The starting design was a nanobody of 118 residues, set against an N-acetyltransferase domain-containing protein from Micrococcales.

Target sequence: MIEREDQLIGDVMLRIEDGWAQAEVAEQGRGVQAELGWTLDPAHQGRGYATEALRAVIGACFTQLGLRRVHAGCFAANEPSWRVMERLGMRREEHSRKTGLHRSGEWMDGMNYGLLAEEWRG

Starting nanobody: QVQLQESGGGLVQAGGSLRLSCAASGTISGILLMGWYRQAPGKEREFVATIFSSGSIYYADSVKGRFTISRDNAKNTVYLQMNSLKPEDTAVYYCAVQILTRRLRTYWGQGTQVTVSS

Structure prediction before any mutation:
């Protein structure tokens, strides 16, 4: 068996997170949500591959891990990425002004999308 | 703690066929996808085919129409039927399984050599 890798094969990554919680209920907020990330691997450029990979991950987050929420962000200019999130039924929750430093050296706007377990239709 | 057992590689003449198998065992709840990747000498590992837990199937353009991926869910085994093999299909073929627990994990087989002679 080849050594384990923490990153996806160019597809989807996630990080389990605590939710924001007041101190009195911090234990109830542990590990209840996930941040998602993905890359569009040219080798996987069949139509909808990234969307289907994320769909599978989101489904498992809600049905197997029992998470309450998932979220993801990208640069606002990255239309392919945020269109994937919209196709998955995620809601745009934030458009932030010039919060991301792009590799070009320019500070650019960000988008953040979220989805709750009760909103997930499969 | 997932073990992958690959089989079915070998030497074959161009135009021939081979069938690869990969059985997954161990802590295997939460499988999101199973698939095949390959690596020729001096090249990066490349995608060949994936079958998602949903049943959706994707192929690399270079193998579409010649290769067929399938899965036996009862045995947690994925197959790759390779037809009309070409010398450029020569590579080590790796089985891959992605599983979601508290982390998204990818497990790889040891690889099986496929050699297509002209």
């Amino acid at each position: 068996m080849i050594e384990r890798e923490d990153q996806l094969i160019g597809d989807v990554m996630l990080r389990i997170e605590d939710g924001w919680a007041q101190a009195e209920v911090a234990e109830q907020g542990r590990g209840v949500q996930a941040e998602l990330g993905w890359t569009l691997d040219p080798a996987h450029q069949g139509r909808g591959y990234a969307t289907e990979a994320l769909r599978a991950v989101i489904g498992a987050c809600f049905t197997q891990l029992g998470l309450r929420r998932v979220h993801a962000g990208c640069f606002a200019a990255n239309e392919p990425s945020w269109r994937v999130m919209e196709r998955l039924g995620m809601r745009r929750e934030e458009h932030s002004r010039k919060t991301g430093l792009h590799r070009s050296g320019e500070w650019m706007d960000g988008m953040n999308y979220g989805l709750l377990a009760e909103e997930w239709r499969g | 703690q997932v073990q992958l057992q690959e089989s079915g590689g070998g030497l074959v003449q161009a135009g021939g066929s081979l069938r690869l198998s990969c059985a997954a065992s161990g802590t295997i709840s939460g499988i999101l996808l199973m698939g095949w990747y390959r690596q020729a000498p001096g090249k990066e590992r490349e995608f060949v085919a994936t079958i998602f837990s949903s049943g959706s199937i994707y192929y690399a353009d270079s193998v579409k129409g010649r290769f067929t991926i399938s899965r036996d869910n009862a045995k947690n085994t994925v197959y790759l039927q390779m037809n009309s093999l070409k010398p450029e299909d020569t590579a080590v073929y790796y089985c891959a399984v992605q599983i979601l627990t508290r982390r998204l994990r990818t497990y790889w087989g040891q690889g099986t050599q496929v050699t297509v002679s002209s």

Residues are numbered sequentially along each chain, without an antibody numbering scheme. All structures and outcomes here were computed, and none was measured.

The nanobody lay along a target helix, with its Leu32 (CDR1) on Val57 and its Phe52 (CDR2) on Tyr49, Glu52 and Ala53. Its Tyr58 packed alongside and hydrogen-bonded to the backbone of target Arg47. From CDR3, Leu100 and Leu104 reached hydrophobic target residues, while Arg105 sat near the like-charged target Arg4. This was the first baseline, the best design so far, on which each round built.

The first round changed threonine 50 to isoleucine in CDR2 and arginine 103 to lysine in CDR3. Thr50 had grazed target Tyr49, and Arg103 had no steady contact. The variant was probably a worse binder. It had no reliable pose, and neither mutation could be blamed separately.

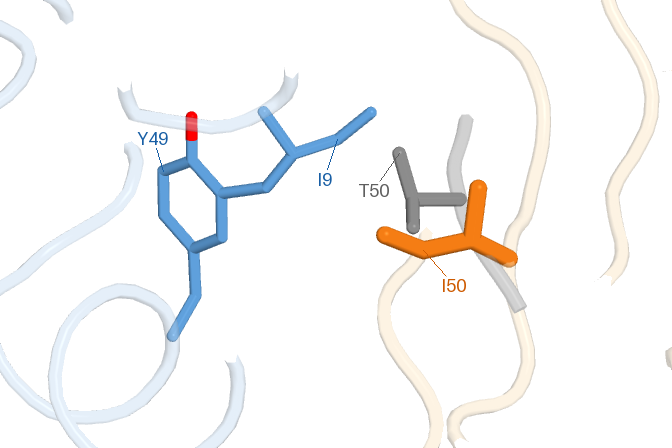
Threonine 50 to isoleucine near target Ile9 and Tyr49, with the old side chain gray, the new one orange and target residues blue. The close-ups each come from a single predicted structure, whose polar contacts are dashed; only those that persist from model to model count as bonds in the text.

Round two changed phenylalanine 52 to tryptophan, replacing the ring on target Tyr49, Glu52 and Ala53. Predicted affinity turned out lower. The model could not place the nanobody confidently, perhaps because the double ring was too large for this spot on the helix.

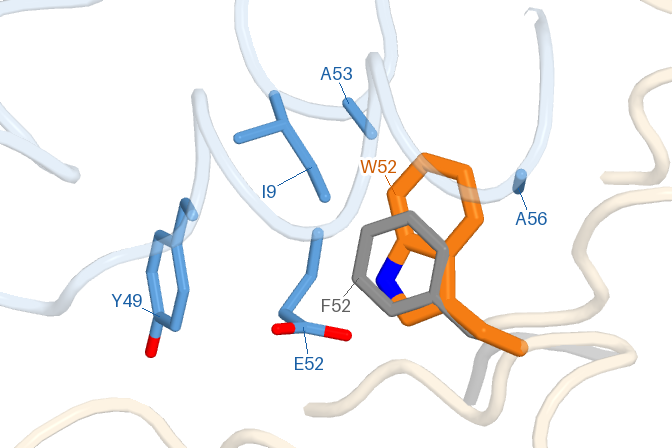
Phenylalanine 52 to tryptophan, with target Tyr49, Glu52 and Ala53.

Round three changed leucine 100 to tyrosine. The leucine had nestled against target Leu14, Ala60, Cys61 and Leu65. The result was a decline in predicted binding, with no dependable pose. A rigid ring with a polar tip may have suited this greasy patch poorly.

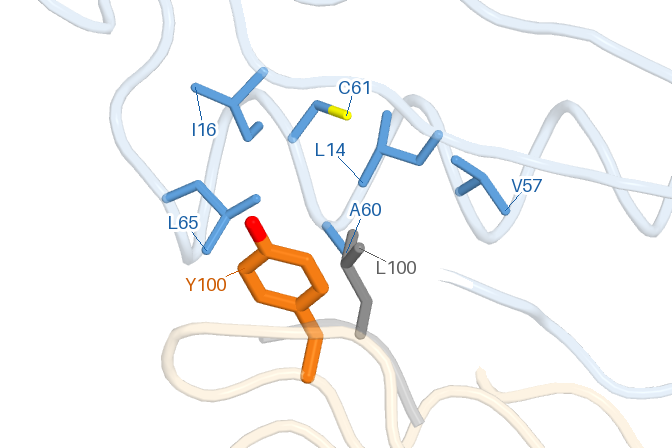
Leucine 100 to tyrosine, with target Leu14, Ala60, Cys61 and Leu65.

Round four changed serine 54 to aspartate, at a CDR2 position that brushed target Glu52. The mutation was likely detrimental to binding. The pose became uncertain. Repulsion between two carboxylates was plausible, although the added bulk could also have mattered.

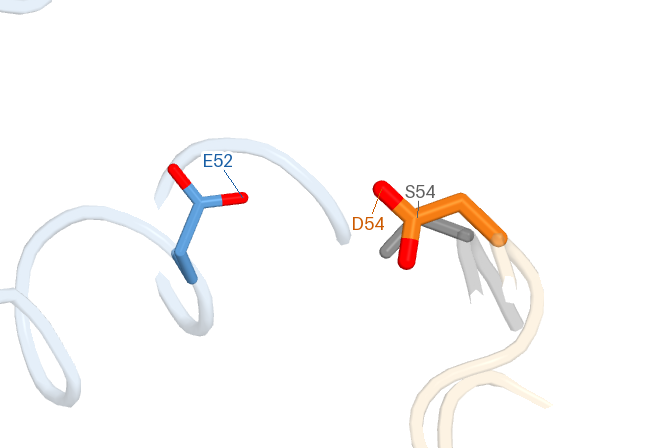
Serine 54 to aspartate beside target Glu52, with the variant laid onto the baseline's pose.

Round five changed leucine 33 to alanine in CDR1, where the leucine had no consistent contact. Carrying it, the nanobody was probably a stronger binder, and this became the baseline. Ala33 packed against target Leu8, and the nanobody's Phe47 gained contact with target Tyr49. A side chain can obstruct without making useful contacts, and trimming this one may have let the surfaces settle together.

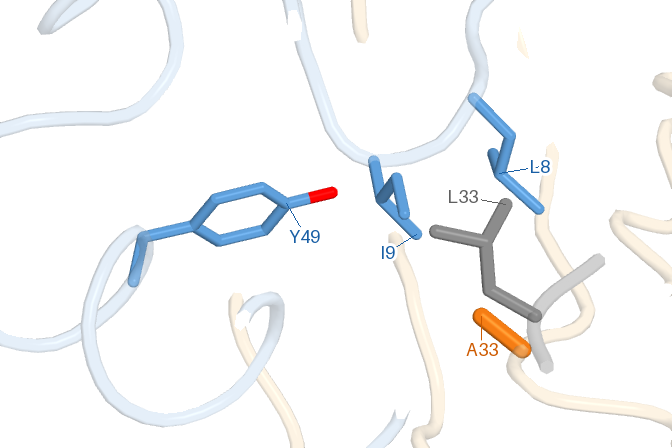
Leucine 33 to alanine, with target Leu8, Ile9 and Tyr49.

Round six combined phenylalanine 52 to tyrosine with leucine 100 to valine. Phe52 lay on target Tyr49, Glu52 and Ala53, and Leu100 on Ala60 and Leu65. The variant was expected to fall far short of the baseline, and no clear pose emerged. The added hydroxyl, the shortened reach of valine, or both could have been responsible.

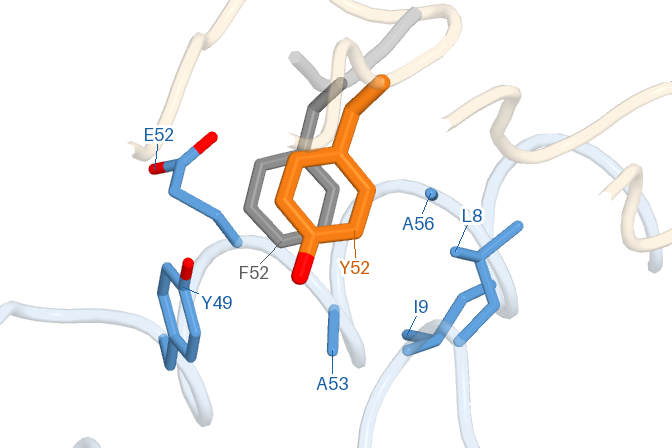
Phenylalanine 52 to tyrosine, with target Tyr49, Glu52 and Ala53.

Round seven changed phenylalanine 52 to histidine, on that same stretch of helix. This was probably a much worse binder, and it could not be positioned reliably. The smaller, more polar ring presumably covered the surface less well than phenylalanine.

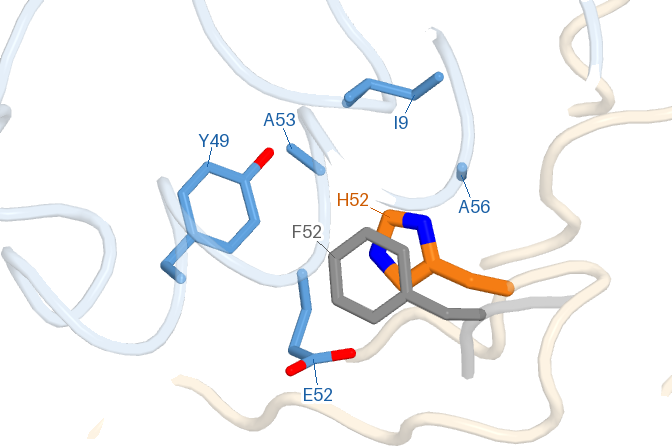
Phenylalanine 52 to histidine, with target Tyr49, Glu52 and Ala53.

Round eight changed glycine 30 to methionine in CDR1, where the glycine just reached target Gln64. Predicted affinity came out essentially unchanged, so the baseline stayed. Met30 did pack against target Ala60 and Gln64, but the cost of ordering a flexible side chain may have offset that contact.

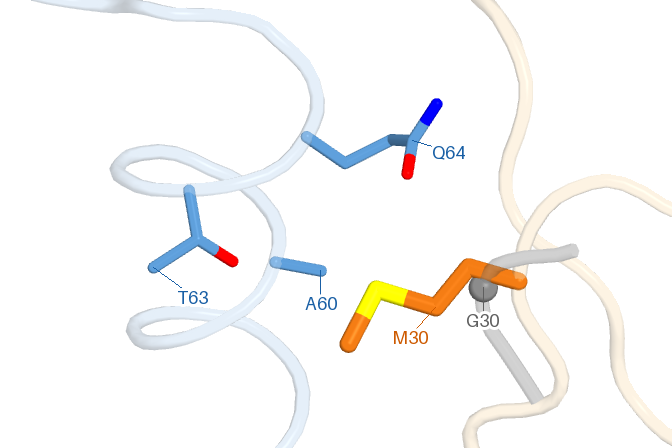
Glycine 30 to methionine, with target Ala60, Thr63 and Gln64.

Round nine paired leucine 32 to alanine with threonine 106 to valine in CDR3. Leu32 rested on target Ala56 and Val57, while Thr106 skimmed Asp6, Gln7 and Leu8. What followed was a steep decline in predicted binding, without a trustworthy pose. Lost hydrophobic packing at 32 was a possible cause, but it could not be separated from the change at 106.

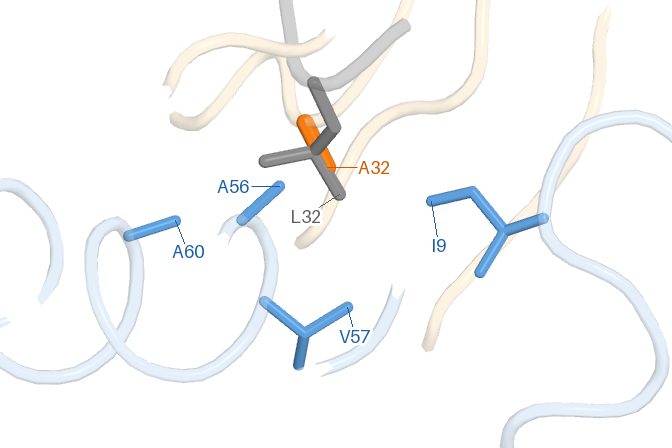
Leucine 32 to alanine, with target Ala56, Val57 and Ala60.

Round ten changed threonine 106 to serine, at the light contact with the target's loop of Asp6, Gln7 and Leu8. The mutation was likely highly beneficial, and it joined Ala33 in the baseline. Ser106 hydrogen-bonded to the backbone of target Leu8, and the nanobody's Thr50 now packed on that leucine. Removing threonine's branching methyl may have allowed the loop to approach more closely.

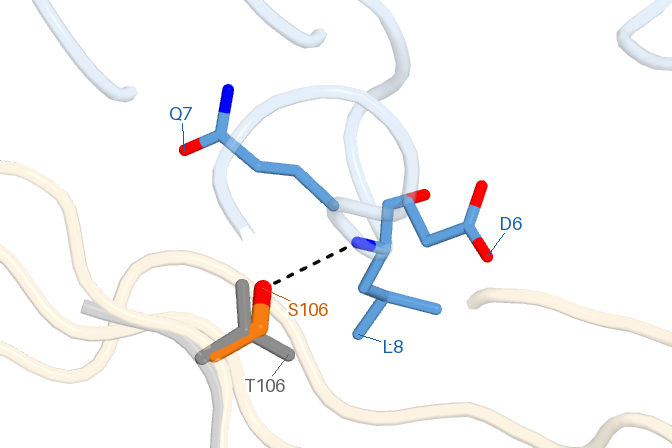
Threonine 106 to serine, with target Asp6, Gln7 and Leu8.

Round eleven changed leucine 104 to proline, replacing a side chain that lay on target Val12 and Leu14. With it, the nanobody was probably a far weaker binder. Pro104 only grazed target Glu5, Ile9 and Leu14. Ser106 lost its hydrogen bond and leaned on target Asp6, while the nanobody's Tyr37 gained bonds to the backbone of Gln7 and Leu8. Proline likely both sacrificed hydrophobic reach and reshaped CDR3.

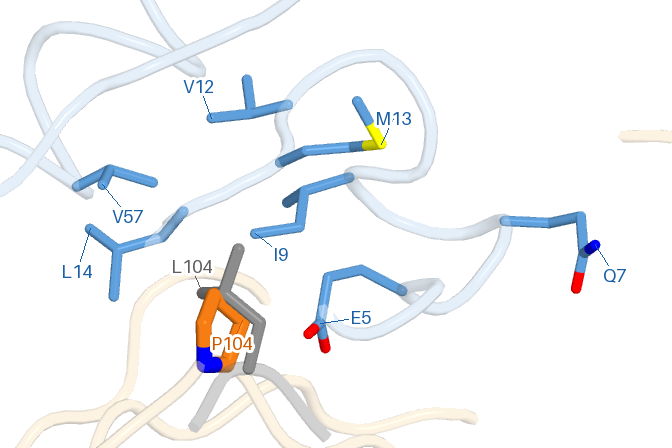
Leucine 104 to proline, with target Ile9, Val12 and Leu14.

Round twelve changed alanine 33 to glycine and serine 106 to threonine. Both old residues engaged target Leu8, by packing and a backbone hydrogen bond respectively. The variant was expected to trail the baseline badly. Gly33 had no steady contact, Thr106 merely brushed target Arg4 and Gln7, and the nanobody's Gln98 lost its bond to Gln7. Leu100 gained contact with target Cys61, but the hold on the loop seemed to have loosened, through either mutation or both.

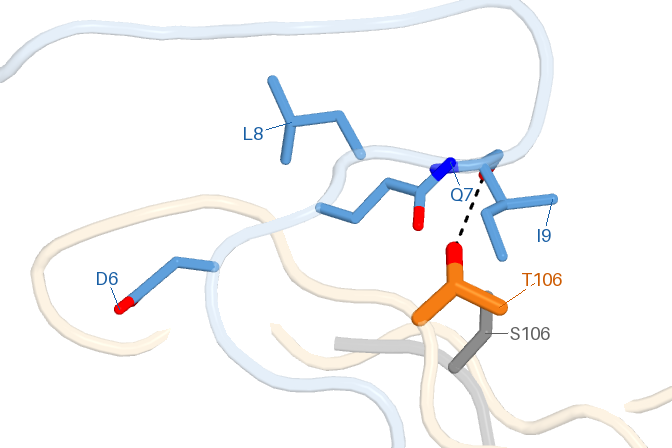
Serine 106 to threonine, with target Asp6, Gln7, Leu8 and Ile9.

Round thirteen changed tyrosine 59 to serine in CDR2, where the tyrosine had no lasting target contact. This was probably a worse binder. The backbone of Ser59 bonded to target Gln45, Tyr37 bonded to the backbone of target Gln7, and Leu100 reached target Cys61. However, Ser106 lost its bond to target Leu8, and the nanobody's Arg45 came near target Arg4. The effect appeared indirect, perhaps a shift of the whole pose.

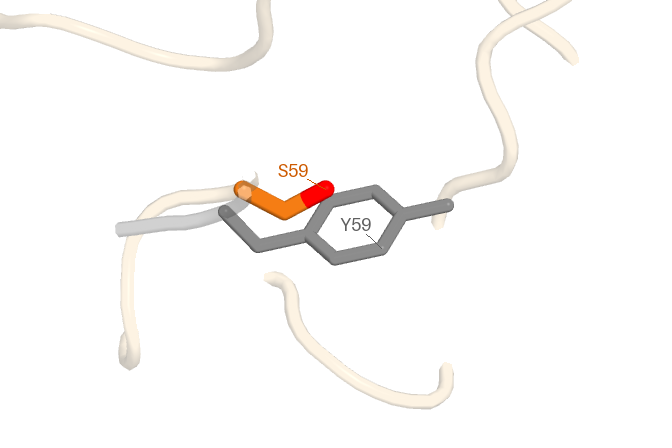
Tyrosine 59 to serine, with no target residue close enough to be drawn.

Round fourteen changed glutamine 98 to phenylalanine in CDR3. The glutamine hydrogen-bonded to target Gln7 and the Leu8 backbone, and packed against Leu8 and Ile9. Predicted affinity turned out much lower, and no convincing pose remained. A phenyl ring cannot replace an amide's hydrogen bonds, so the loop probably lost an anchor.

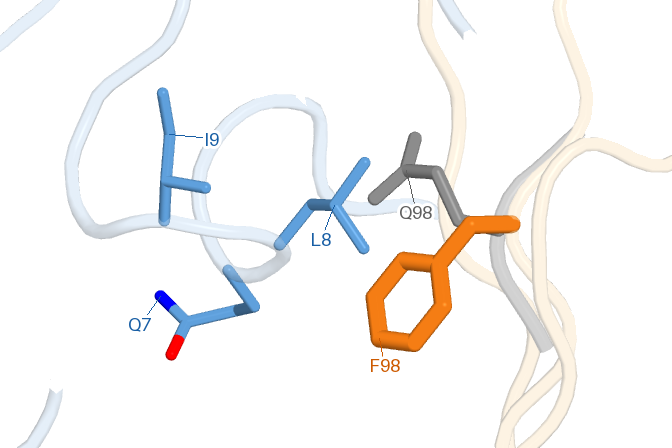
Glutamine 98 to phenylalanine, with target Gln7, Leu8 and Ile9.

Round fifteen combined serine 54 to phenylalanine with tyrosine 59 to valine. In this baseline Ser54 hydrogen-bonded to target Glu52, while Tyr59 had no steady partner. The pair brought a large drop in predicted binding. Phe54 packed on target Arg55, Ala56 and Gly122, Leu100 reached Cys61, and Val59 found no regular contact. Meanwhile Gln98 and Ser106 lost their hydrogen bonds to the target loop, suggesting that one or both mutations had pulled the nanobody out of position.

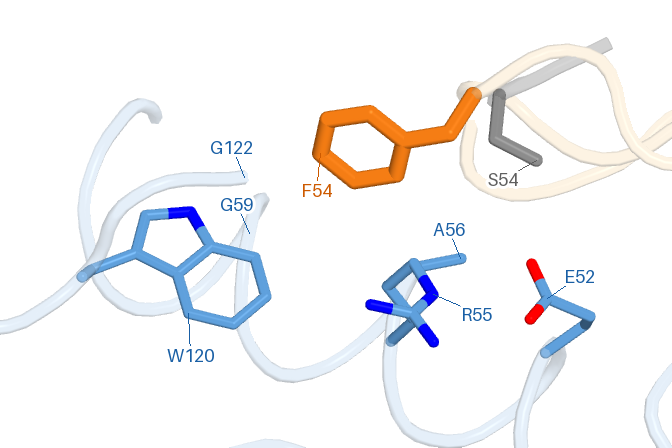
Serine 54 to phenylalanine, with target Glu52, Arg55, Ala56 and Gly122.

Round sixteen changed alanine 33 to valine, enlarging the side chain against target Leu8. The mutation was likely very detrimental. Val33 touched both Leu8 and Ile9, and Leu100 met target Cys61, but the nanobody's Thr50 lost its packing on Leu8 and Tyr49 and its hydrogen bond to Tyr49. Like the original leucine, valine may have held the surfaces apart.

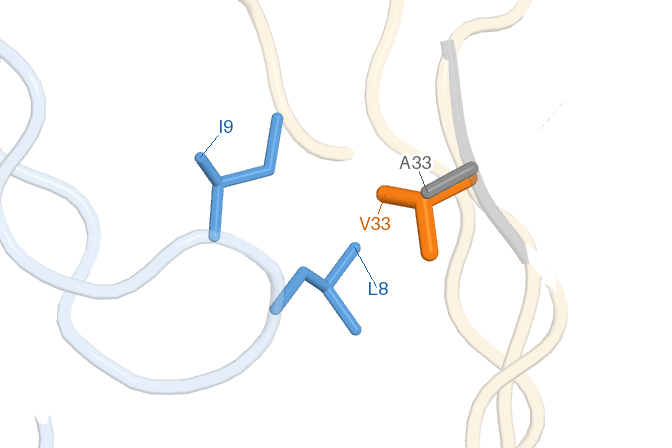
Alanine 33 to valine, with target Leu8 and Ile9.

Round seventeen changed leucine 32 to isoleucine and serine 106 to proline. Leu32 packed on target Ala56 and Val57, and Ser106 bonded to the Leu8 backbone. Carrying both, the nanobody was probably a stronger binder, and it became the baseline. Ile32 kept the same partners, while Pro106 traded the hydrogen bond for packing on target Glu5, Asp6 and Gln7. The nanobody's Trp108 gained a bond to the Asp6 backbone, and Phe52 added contact with target Ala56. Close fit at 106 may have mattered more than a hydroxyl, though neither mutation could be credited alone.

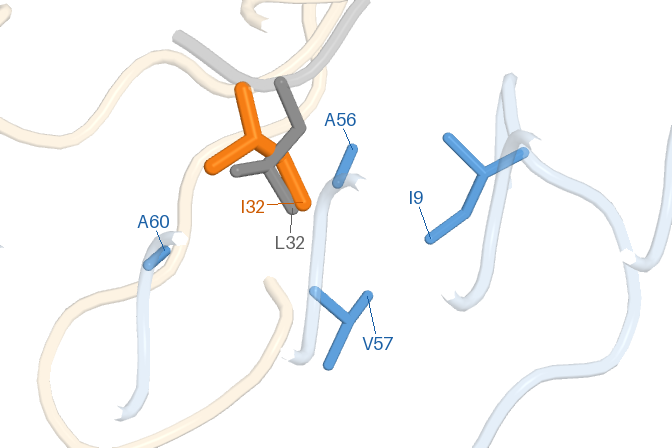
Leucine 32 to isoleucine, with target Ala56, Val57 and Ala60.

Round eighteen changed phenylalanine 52 to arginine. The ring by now touched target Ile9, Tyr49, Glu52, Ala53 and Ala56. The variant was expected to fall well below the baseline, and its pose was unresolved. Arginine could in principle pair with target Glu52, but this largely nonpolar site apparently preferred a phenyl ring.

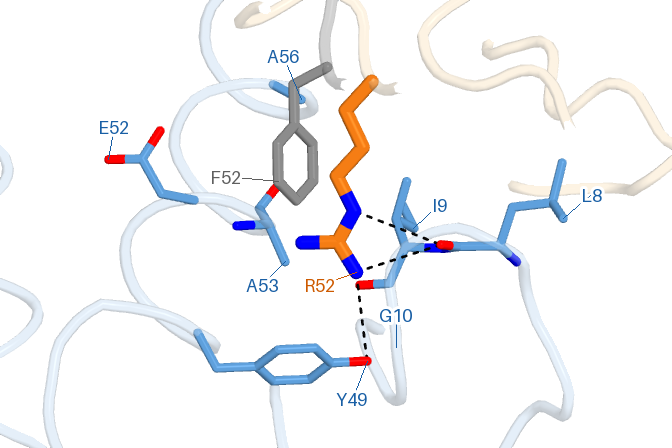
Phenylalanine 52 to arginine, with target Ile9, Tyr49, Glu52, Ala53 and Ala56.

Round nineteen changed serine 54 to asparagine, where the serine again only brushed target Glu52. This was probably a much worse binder. Asn54 hydrogen-bonded to Glu52 and Pro106 gained contact with target Leu8, but Phe52 lost target Ala56, and Gln98 lost both its bond and its packing with target Gln7. Since this neutral replacement also fared poorly, size seemed a more general explanation at 54 than charge.

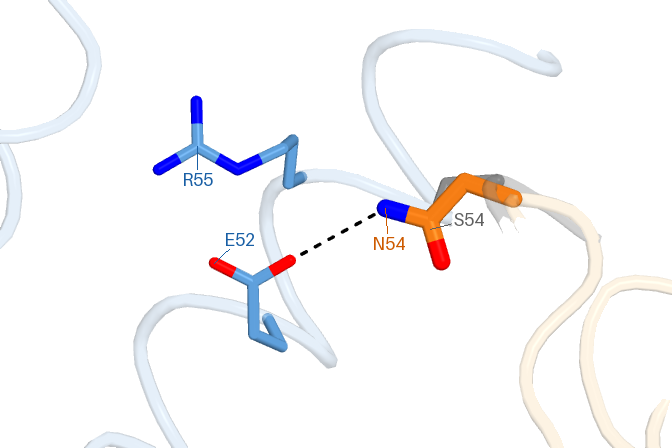
Serine 54 to asparagine, with target Glu52 and Arg55.

The best design overall came from round seventeen and differed from the start by leucine 32 to isoleucine, leucine 33 to alanine and threonine 106 to proline. It was predicted to bind far better than the start, with moderate confidence in the modelled interface.

Final nanobody: QVQLQESGGGLVQAGGSLRLSCAASGTISGIIAMGWYRQAPGKEREFVATIFSSGSIYYADSVKGRFTISRDNAKNTVYLQMNSLKPEDTAVYYCAVQILTRRLRPYWGQGTQVTVSS

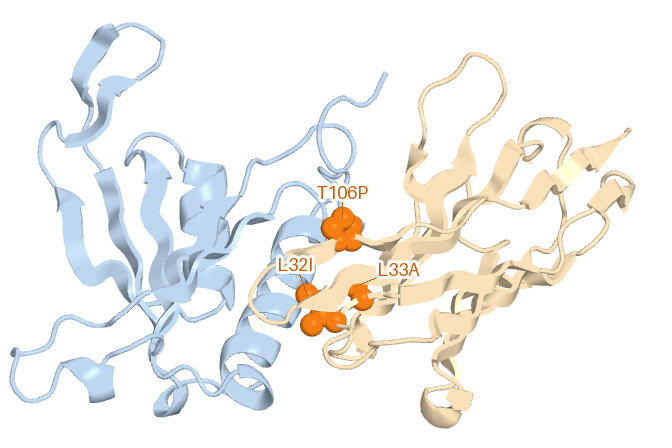
The final complex, with the target pale blue, the nanobody pale orange and the side chains that differ from the start as orange spheres.

For this target, the predictions favored a close hold on the loop from Glu5 to Ile9. The nanobody's Gln98, Tyr37 and Trp108 supplied hydrogen bonds there, largely to backbone, with a small alanine at 33 and serine or proline at 106 seemingly allowing a snug fit. Along the target helix, they favored phenylalanine at nanobody position 52, flanked by Thr50, Ser56 and Tyr58 bonding to target Tyr49, Glu52 and the Gly48 backbone respectively, and leucine or isoleucine at 32 against Ala56 and Val57. Leucines at 100 and 104 suited the hydrophobic surface around target Val12, Leu14 and Leu65.

The predictions argued against replacing Phe52 or Gln98, exceeding alanine's size at 33 or serine's at 54, and putting tyrosine at 100, proline at 104 or threonine back at 106. They also favored keeping Tyr59, despite its lack of steady contact. Above all, they disfavored gaining one local contact at the expense of the hold on the target loop.